Designing a nanobody against a Eubacteriales thioredoxin

The target is thioredoxin from Eubacteriales: MSERIIHATVANFDELVKKDGLCLVDFWANWCGPCKMLAPVIEQYVGENKDITVLKVDVDEEEALARRFGIMSIPTLILFKDGSEVAKDVGYKNLQQLNMFVENNK

The starting nanobody, numbered sequentially along its chain: QVQLVESGGGLVQPGRSLRLSCAASGYIFGIGRMAWYRQAPGKQRELVASIFKSGSTDYADSVKGRFTISRDNGKNTVYLQMNSLKPEDTAVYYCNVGFGQYWGQGTQVTVSS

Here is the predicted structure of the unmutated complex.
């Protein structure tokens, strides 16, 4: 699972989101309770859905990415399809909600 | 426990200035971004300005050039200098830290002609 869940930085973000298919970006921080609750949901989702890559962006380490995407609350999920942003949503999601978020926007 | 103490609001005439302050204390995580929001009666809360620990800033278009956000990292305090105030700036102004985790009680700013 961890090989399709990648920690992104300012330096590699654009390369990572350009890959063909679906890319889900999770803006998070270590101190964020709901972010920590979301992590195992994302692990399970990736285990059940082989066509998606997840990028994790630490908002404390990657200020430029947090600013670029206008992140004002965490966790924030942004879905990319073939390198283009197609959806954005704020807050914790359980597995059913995460499935719906991706399916409704892919 | 996190405490946010806001000050500096008041009633002023158009064209005047106010300076808001918000001091954050307690065991605070997430202080990498500090921000000011405002909410006018009957409207949604909106971002006014934000500042990162590095000093990078973002402003709402409606306040750009008139408002300046700054911070003192040694005191965990964020400031909002509000110049050339207009009646449309009338709102309750809220301090925010932790990407939405912690909010102050708000301070009223009223600009009346």
């Amino acid at each position: 699972m961890s090989e399709r869940i990648i920690h992104a930085t300012v330096a590699n973000f654009d390369e990572l989101v350009k890959k063909d298919g679906l890319c889900l970006v999770d803006f998070w921080a270590n101190w964020c309770g709901p972010c920590k609750m979301l992590a195992p949901v994302i692990e399970q989702y990736v285990g059940e859905n082989k066509d998606i890559t997840v990028l994790k962006v630490d908002v404390d380490e990657e200020e430029a990415l947090a600013r670029r995407f206008g992140i004002m609350s965490i966790p924030t999920l942004i879905l990319f399809k073939d390198g283009s942003e197609v959806a954005k949503d704020v807050g914790y999601k359980n597995l059913q909600q995460l499935n719906m978020f991706v399916e409704n926007n892919k | 426990q996190v405490q946010l103490v806001e000050s500096g609001g008041g009633l002023v005439q158009p064209g005047r200035s106010l300076r808001l302050s918000c001091a954050a204390s307690g065991y605070i995580f997430g202080i990498g971004r500090m921000a000011w929001y405002r909410q006018a009666p009957g409207k949604q809360r909106e971002l006014v300005a934000s500042i990162f620990k590095s000093g990078s800033t973002d402003y709402a278009d409606s306040v750009k050039g008139r408002f300046t956000i700054s911070r003192d990292n040694g005191k965990n305090t964020v400031y909002l200098q509000m110049n050339s105030l207009k009646p449309e700036d009338t709102a309750v102004y809220y301090c925010n830290v932790g990407f939405g985790q912690y909010w102050g009680q708000g301070t009223q700013v009223t600009v009346s002609s």

All structures and binding effects described here are computer predictions, and none has been measured.

1. What happens with F29L+S54D? The binder's Phe29, in CDR1, rests against the target's Trp31, and its Ser54, in CDR2, hydrogen-bonds to the target's Glu63. Predicted affinity falls sharply, and no reliable binding pose emerges. Aspartate may repel Glu63, and leucine offers Trp31 no aromatic face, but this design cannot separate the two effects.

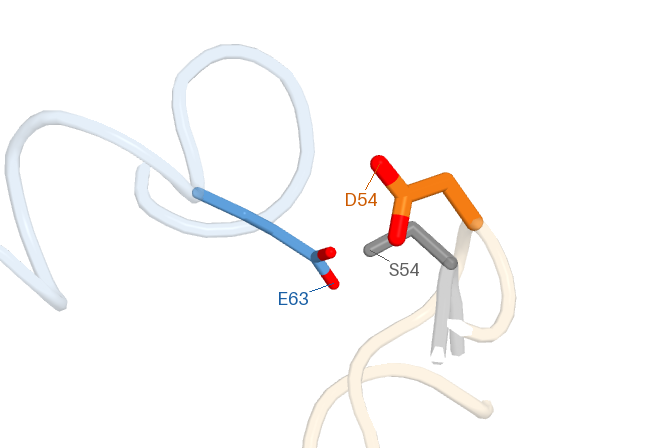
The S54D swap beside the target's Glu63, with the old side chain gray, the new one orange and target residues blue. Each close-up shows one of several predicted models, with close polar atoms joined by dashes; the text counts only contacts that most of the models share.

2. Can valine do the job of phenylalanine, in F99V? The binder's Phe99, in CDR3, nestles among the target's Trp31, Val59, Ile71, Met72, Ser73 and Ile74. The design is predicted to bind far worse and has no dependable pose. Valine is hydrophobic too, but probably too short to fill this largely nonpolar pocket.

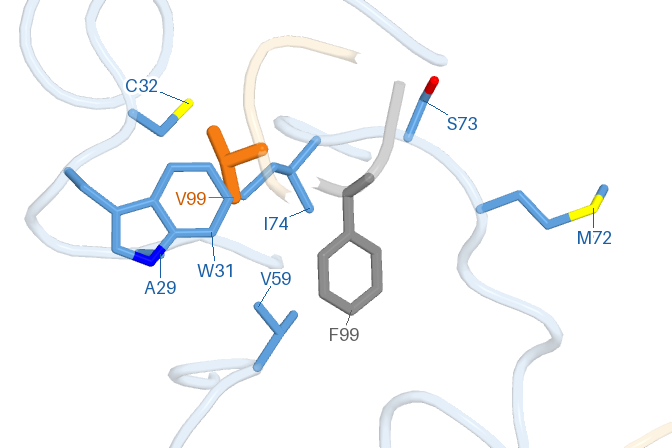
F99V overlaid on the earlier pose, among target residues including Trp31, Val59, Met72 and Ile74.

3. How does S54T fare, adding a methyl group to the binder's serine that bonds to the target's Glu63? Predicted affinity decreases steeply, and the complex cannot be modelled with confidence. Threonine keeps the hydroxyl, so the likely difficulty is shape: its branch may crowd the turn or point the hydroxyl away.

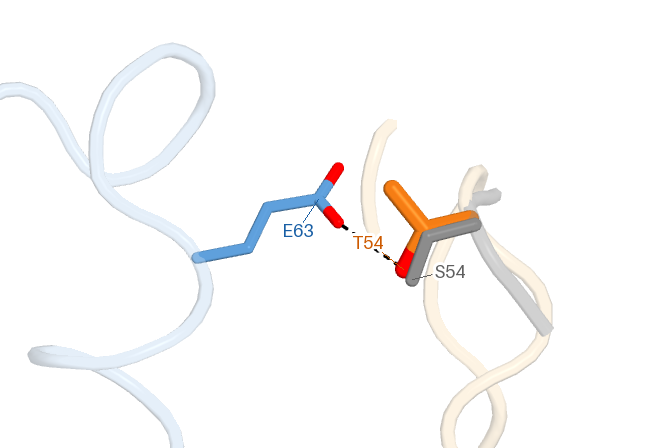
The S54T swap next to the target's Glu63.

4. What about T57S+F99W? The binder's Thr57, in CDR2, makes a backbone hydrogen bond to the target's Arg67, while Phe99 occupies the pocket beside the target's Trp31. Predicted affinity decreases. Trp99 keeps the pocket contacts, reaches the target's Ala66 and hydrogen-bonds to its Asp60, Ser73 and Ile74. However, Ser57 only grazes Arg67, and the binder's Arg33 and Ser56 lose their packing against the target's Met72 and Arg67, respectively. The larger ring may shift the binder, though either swap could be responsible.

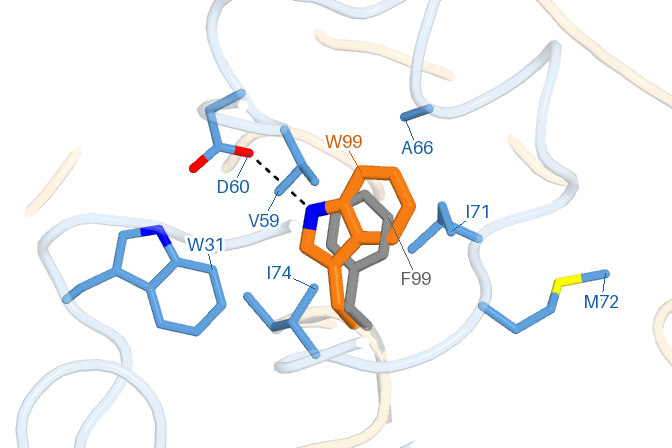
The F99W swap among target residues including Trp31, Asp60, Ala66 and Ile74.

5. With S54M, what comes of placing a long, flexible side chain where the binder's serine bonds to the target's Glu63? The design is predicted to bind much worse, with no credible pose. Methionine is bulkier and cannot donate a side-chain hydrogen bond. Together with the threonine result, this suggests the site needs both small size and a hydroxyl.

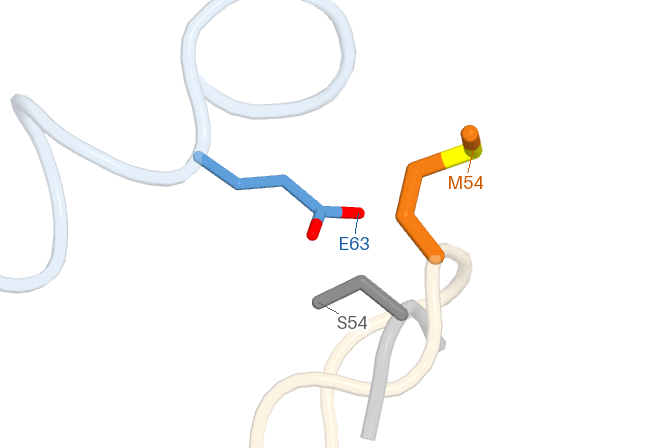
The S54M swap beside the target's Glu63.

6. Where do the aromatic swaps F29W+D58Y lead? The binder's Phe29 touches the target's Trp31, and its Asp58, in CDR2, forms a salt bridge with the target's Arg67. Predicted affinity drops a long way, leaving the pose uncertain. Tyrosine removes the charge pairing and tryptophan may crowd Trp31, so either could contribute.

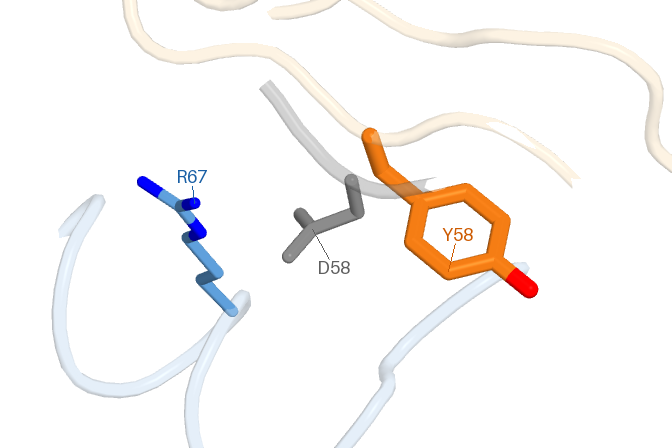
The D58Y swap near the target's Arg67.

7. And what does D58Y do alone, replacing the binder's salt-bridge partner for the target's Arg67? Again predicted affinity falls heavily, with no trustworthy pose. This swap is enough to account for the previous result, which leaves F29W unjudged. An aromatic ring can stack against arginine, but here it apparently cannot replace a negative charge.

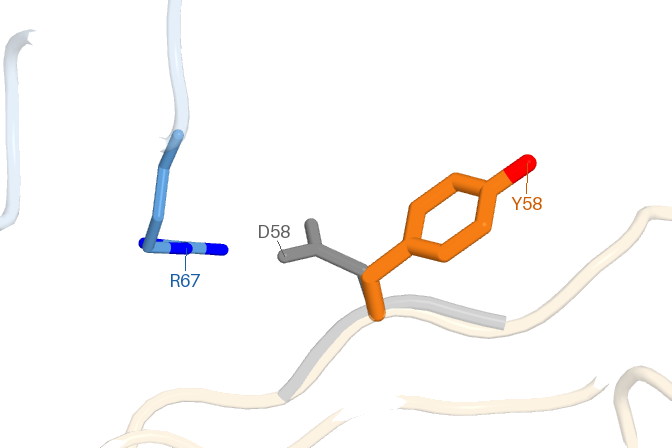
D58Y overlaid on the earlier pose, beside the target's Arg67.

8. Does an added methyl matter in S56T, where the binder's CDR2 serine lies against the target's Arg67? Predicted affinity is essentially unchanged, and the starting sequence remains the best design so far. Thr56 still touches Arg67, although the binder's Thr57 loses its backbone hydrogen bond to it. Position 56 seems to have more room than position 54.

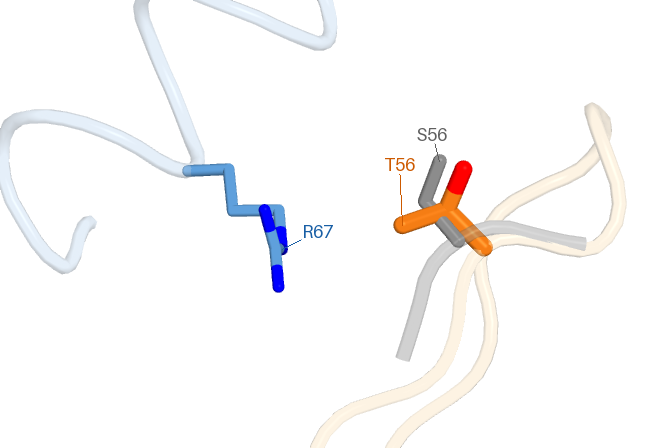
The S56T swap alongside the target's Arg67.

9. What follows from K53T+F99W? The binder's Lys53, in CDR2, only brushes the target's Glu63, and Phe99 sits in the pocket by the target's Trp31. This design is predicted to bind far worse, and its placement is unreliable. Design 4 kept a pose with Trp99, which casts suspicion on losing a positive charge near Glu63, but K53T is not tested alone.

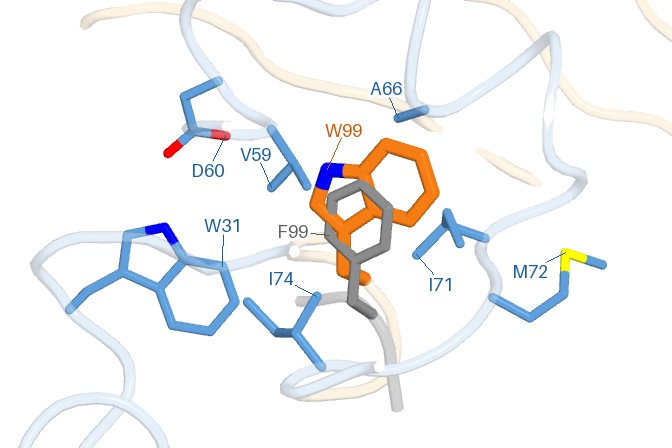
The F99W swap with the target's Trp31, Val59, Asp60, Met72 and their neighbors.

10. How do the branched side chains of F29I+S54T behave, given that the binder's Phe29 meets the target's Trp31 and its Ser54 bonds to the target's Glu63? There is a large decrease in predicted affinity and no convincing pose. S54T did the same alone, so we learn little about isoleucine at position 29.

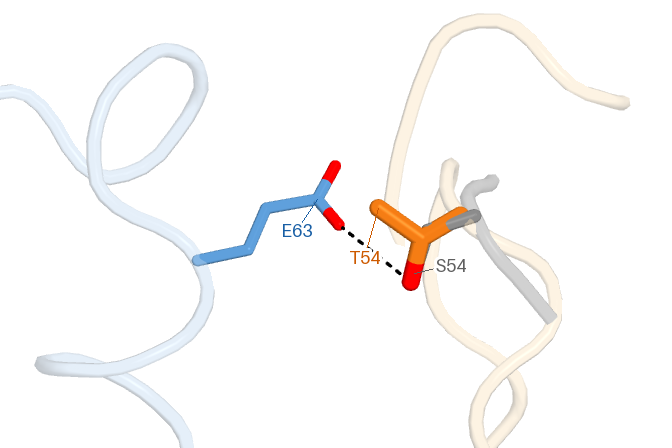
The S54T swap facing the target's Glu63.

11. What does a hydroxyl change in F99Y, on the binder's ring that lies among the target's Trp31, Val59 and Ile71 through Ile74? Predicted affinity increases, making this the best design so far. Tyr99 keeps the pocket contacts, reaches the target's Ala66 and forms a backbone-to-backbone hydrogen bond with Ile74. The binder's Lys53 gains a backbone hydrogen bond to the target's Glu63, while its Gln101 stops packing against Trp31. Tyrosine plausibly fills the pocket more fully without tryptophan's width.

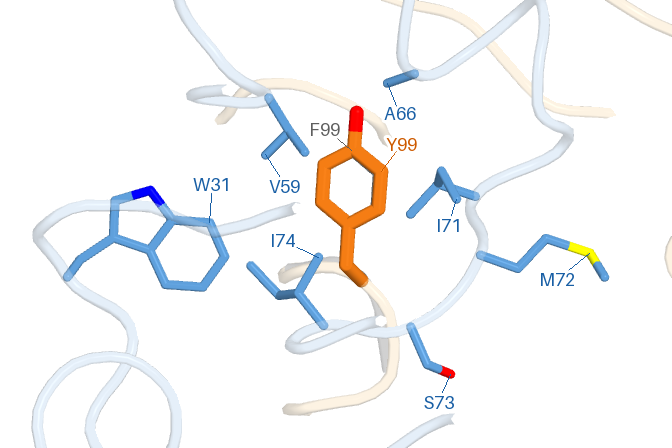
The F99Y swap among target residues including Trp31, Ala66, Ile71 and Ile74.

12. With Tyr99 carried forward, what is the effect of F52Q+D58E? The binder's Phe52, in CDR2, lies against the target's Glu63 and Arg67, and its Asp58 pairs with Arg67. Predicted affinity falls drastically, and no pose is well supported. Glutamine gives up the flat packing surface, and glutamate keeps the charge but may overshoot its partner. We cannot tell which matters more.

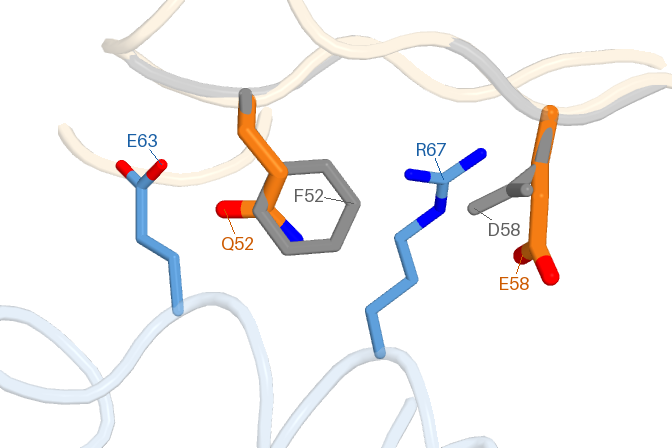
F52Q+D58E overlaid on the earlier pose, with the target's Glu63 and Arg67.

13. What if G32E puts a side chain on the binder's CDR1 glycine, which has only marginal contact with the target's Asp60? The design is predicted to bind much worse and lacks a reliable pose. Glutamate probably adds bulk where space is tight, along with a negative charge beside an acidic part of the target.

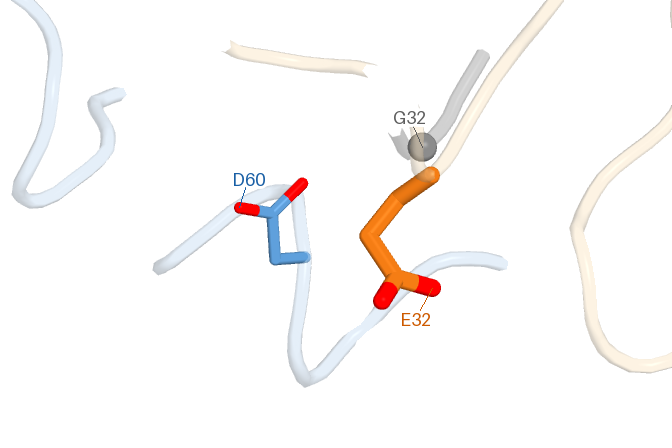
The G32E swap near the target's Asp60.

14. How does leucine suit position 56, in S56L? In the best design so far, the binder's Ser56 hardly reaches the target's Arg67. Predicted affinity rises, and Leu56 is kept. It lies against the target's Ala64 and Arg67, and the binder's Ser54 gains a backbone hydrogen bond to the target's Glu63, although the binder's Tyr99 and Gln101 lose their bonds to the backbone of the target's Ile74. Leucine likely covers nonpolar surface on the helix that serine and threonine are too short to reach.

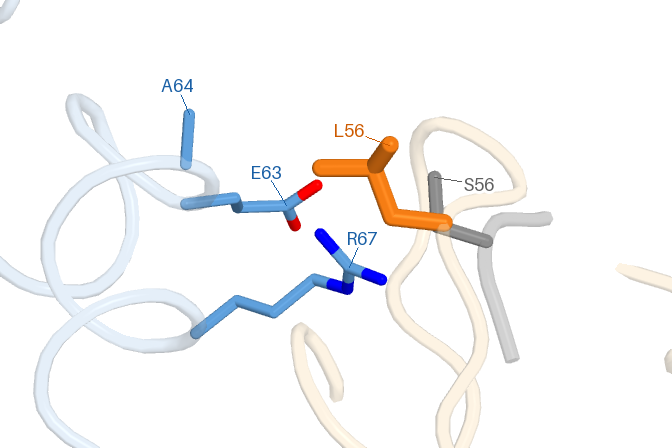
The S56L swap with the target's Glu63, Ala64 and Arg67.

15. What comes of enlarging two residues, in T57W+G98L? The binder's Thr57 bonds to the target's Arg67 through its backbone, and its Gly98, in CDR3, just skims the target's Trp31. The design is predicted to bind better and becomes the best design so far. Trp57 retains the backbone bond, and Leu98 now presses against Trp31. That new hydrophobic contact is a plausible explanation, but neither swap is tested alone.

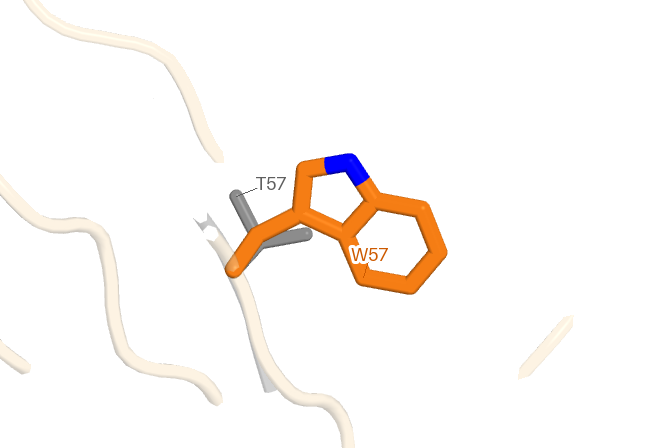
The T57W swap, with no target residue close enough to be drawn.

16. What happens when F52T+Y99A shrinks two rings? The binder's Phe52 rests on the target's Glu63 and Arg67, and its Tyr99 contacts the target's Trp31, Val59, Ile71, Met72 and Ser73. Predicted affinity decreases greatly, with no dependable pose. Alanine presumably leaves the pocket empty, as valine seemed to, though losing Phe52 may also contribute.

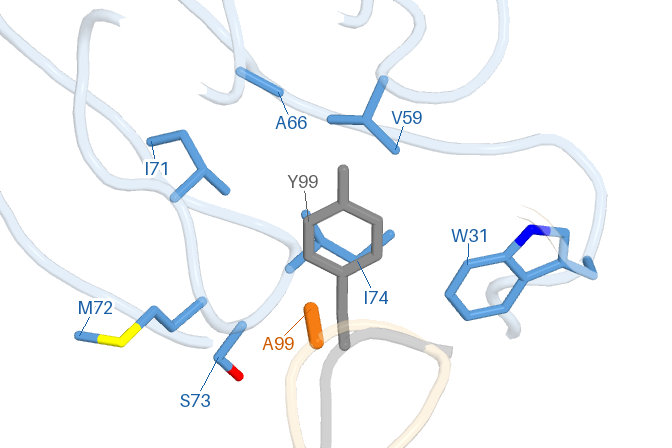
Y99A overlaid on the earlier pose, among target residues including Trp31, Val59, Ile71 and Met72.

17. Does charge matter in R33M, where the binder's CDR1 arginine lies against the target's Met72? Predicted affinity stays about level, so Arg33 is retained. Met33 touches Met72 as well, suggesting that this contact depends on a long side chain more than on a positive tip.

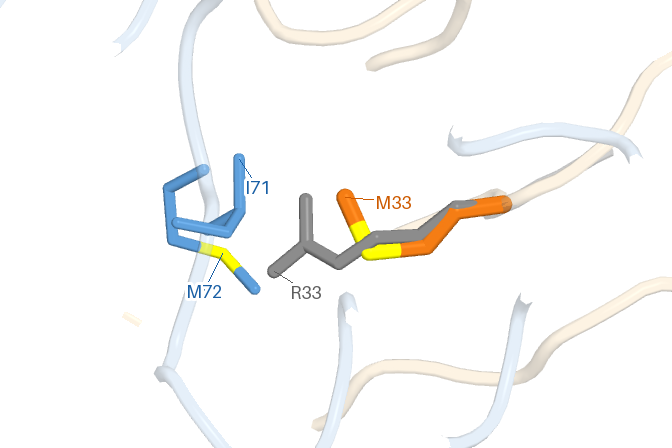
The R33M swap beside the target's Ile71 and Met72.

18. How does R33V+K53Y fare? The binder's Arg33 contacts the target's Met72, and its Lys53 makes a backbone hydrogen bond to the target's Glu63. The design is predicted to bind far worse, and its pose is in doubt. Valine may fall short of Met72, while tyrosine removes a positive charge near acidic target residues. Their separate effects are unknown.

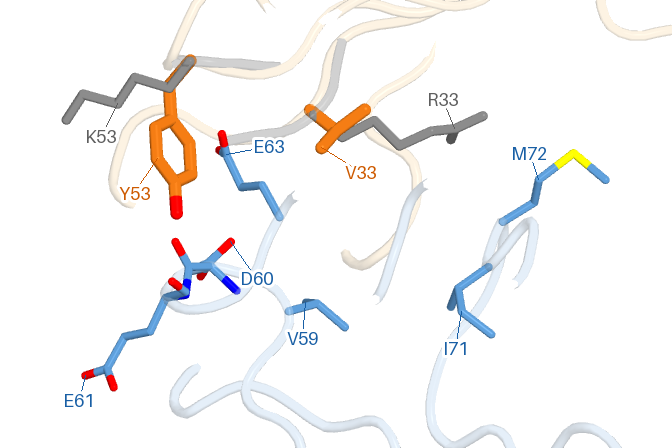
R33V+K53Y overlaid on the earlier pose, with target residues including Asp60, Glu61, Glu63 and Met72.

19. What does a neutral amide do in G32N, replacing the binder's glycine at the fringe of the target's Asp60 and Glu63? Predicted affinity falls. Asn32 hydrogen-bonds to the backbone of Asp60 and both touches and bonds to Glu63, but the binder's Lys53 and Ser54 lose their backbone bonds to Glu63. Asparagine seems to displace existing interactions, and with the glutamate result this suggests little room for a side chain here.

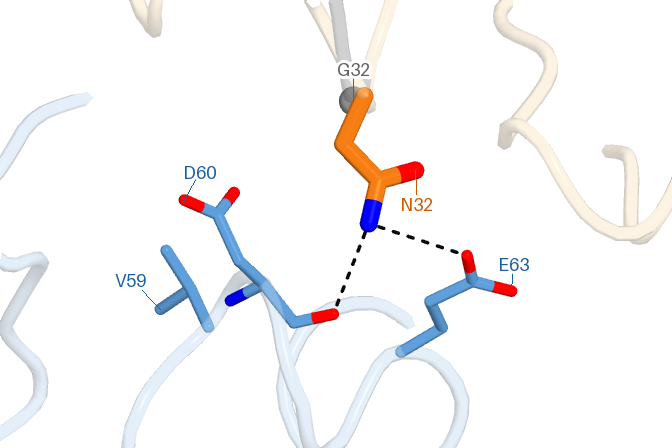
The G32N swap near the target's Val59, Asp60 and Glu63.

The best design overall is design 15, which carries S56L+T57W+G98L+F99Y. It has a confidently modelled interface and is predicted to bind far better than the starting nanobody.

Its sequence is: QVQLVESGGGLVQPGRSLRLSCAASGYIFGIGRMAWYRQAPGKQRELVASIFKSGLWDYADSVKGRFTISRDNGKNTVYLQMNSLKPEDTAVYYCNVLYGQYWGQGTQVTVSS

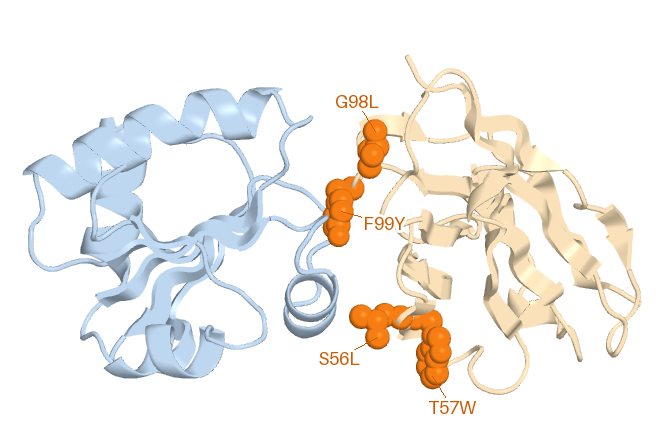
The final complex, with the target pale blue, the binder pale orange and the side chains that differ from the start as orange spheres.

So what does this target want from a binder? At the pocket formed by its Trp31, Val59, Ile71, Met72 and Ser73, the predictions favor an aromatic ring at binder position 99, with tyrosine the best of those tried. Nearby, the binder's Leu98 covers Trp31, though its benefit is seen only together with Trp57. The target's Met72 is met by the binder's framework Leu47 and a long side chain at position 33, either arginine or methionine.

Along the target's helix, the predictions favor serine at binder position 54 for Glu63, aspartate at 58 for Arg67, and leucine at 56 against Glu63, Ala64 and Arg67. The binder's Phe52 and Lys53 appear worth keeping, although they are only ever changed alongside other residues.

The predictions argue against small side chains at binder position 99, anything bulkier than serine at 54, losing the charge at 58, and replacing Gly32, especially with an acid. They also caution against judging a swap by its own new hydrogen bonds, since the designs in which Trp99 and Asn32 make them lose contacts elsewhere and are predicted to bind worse.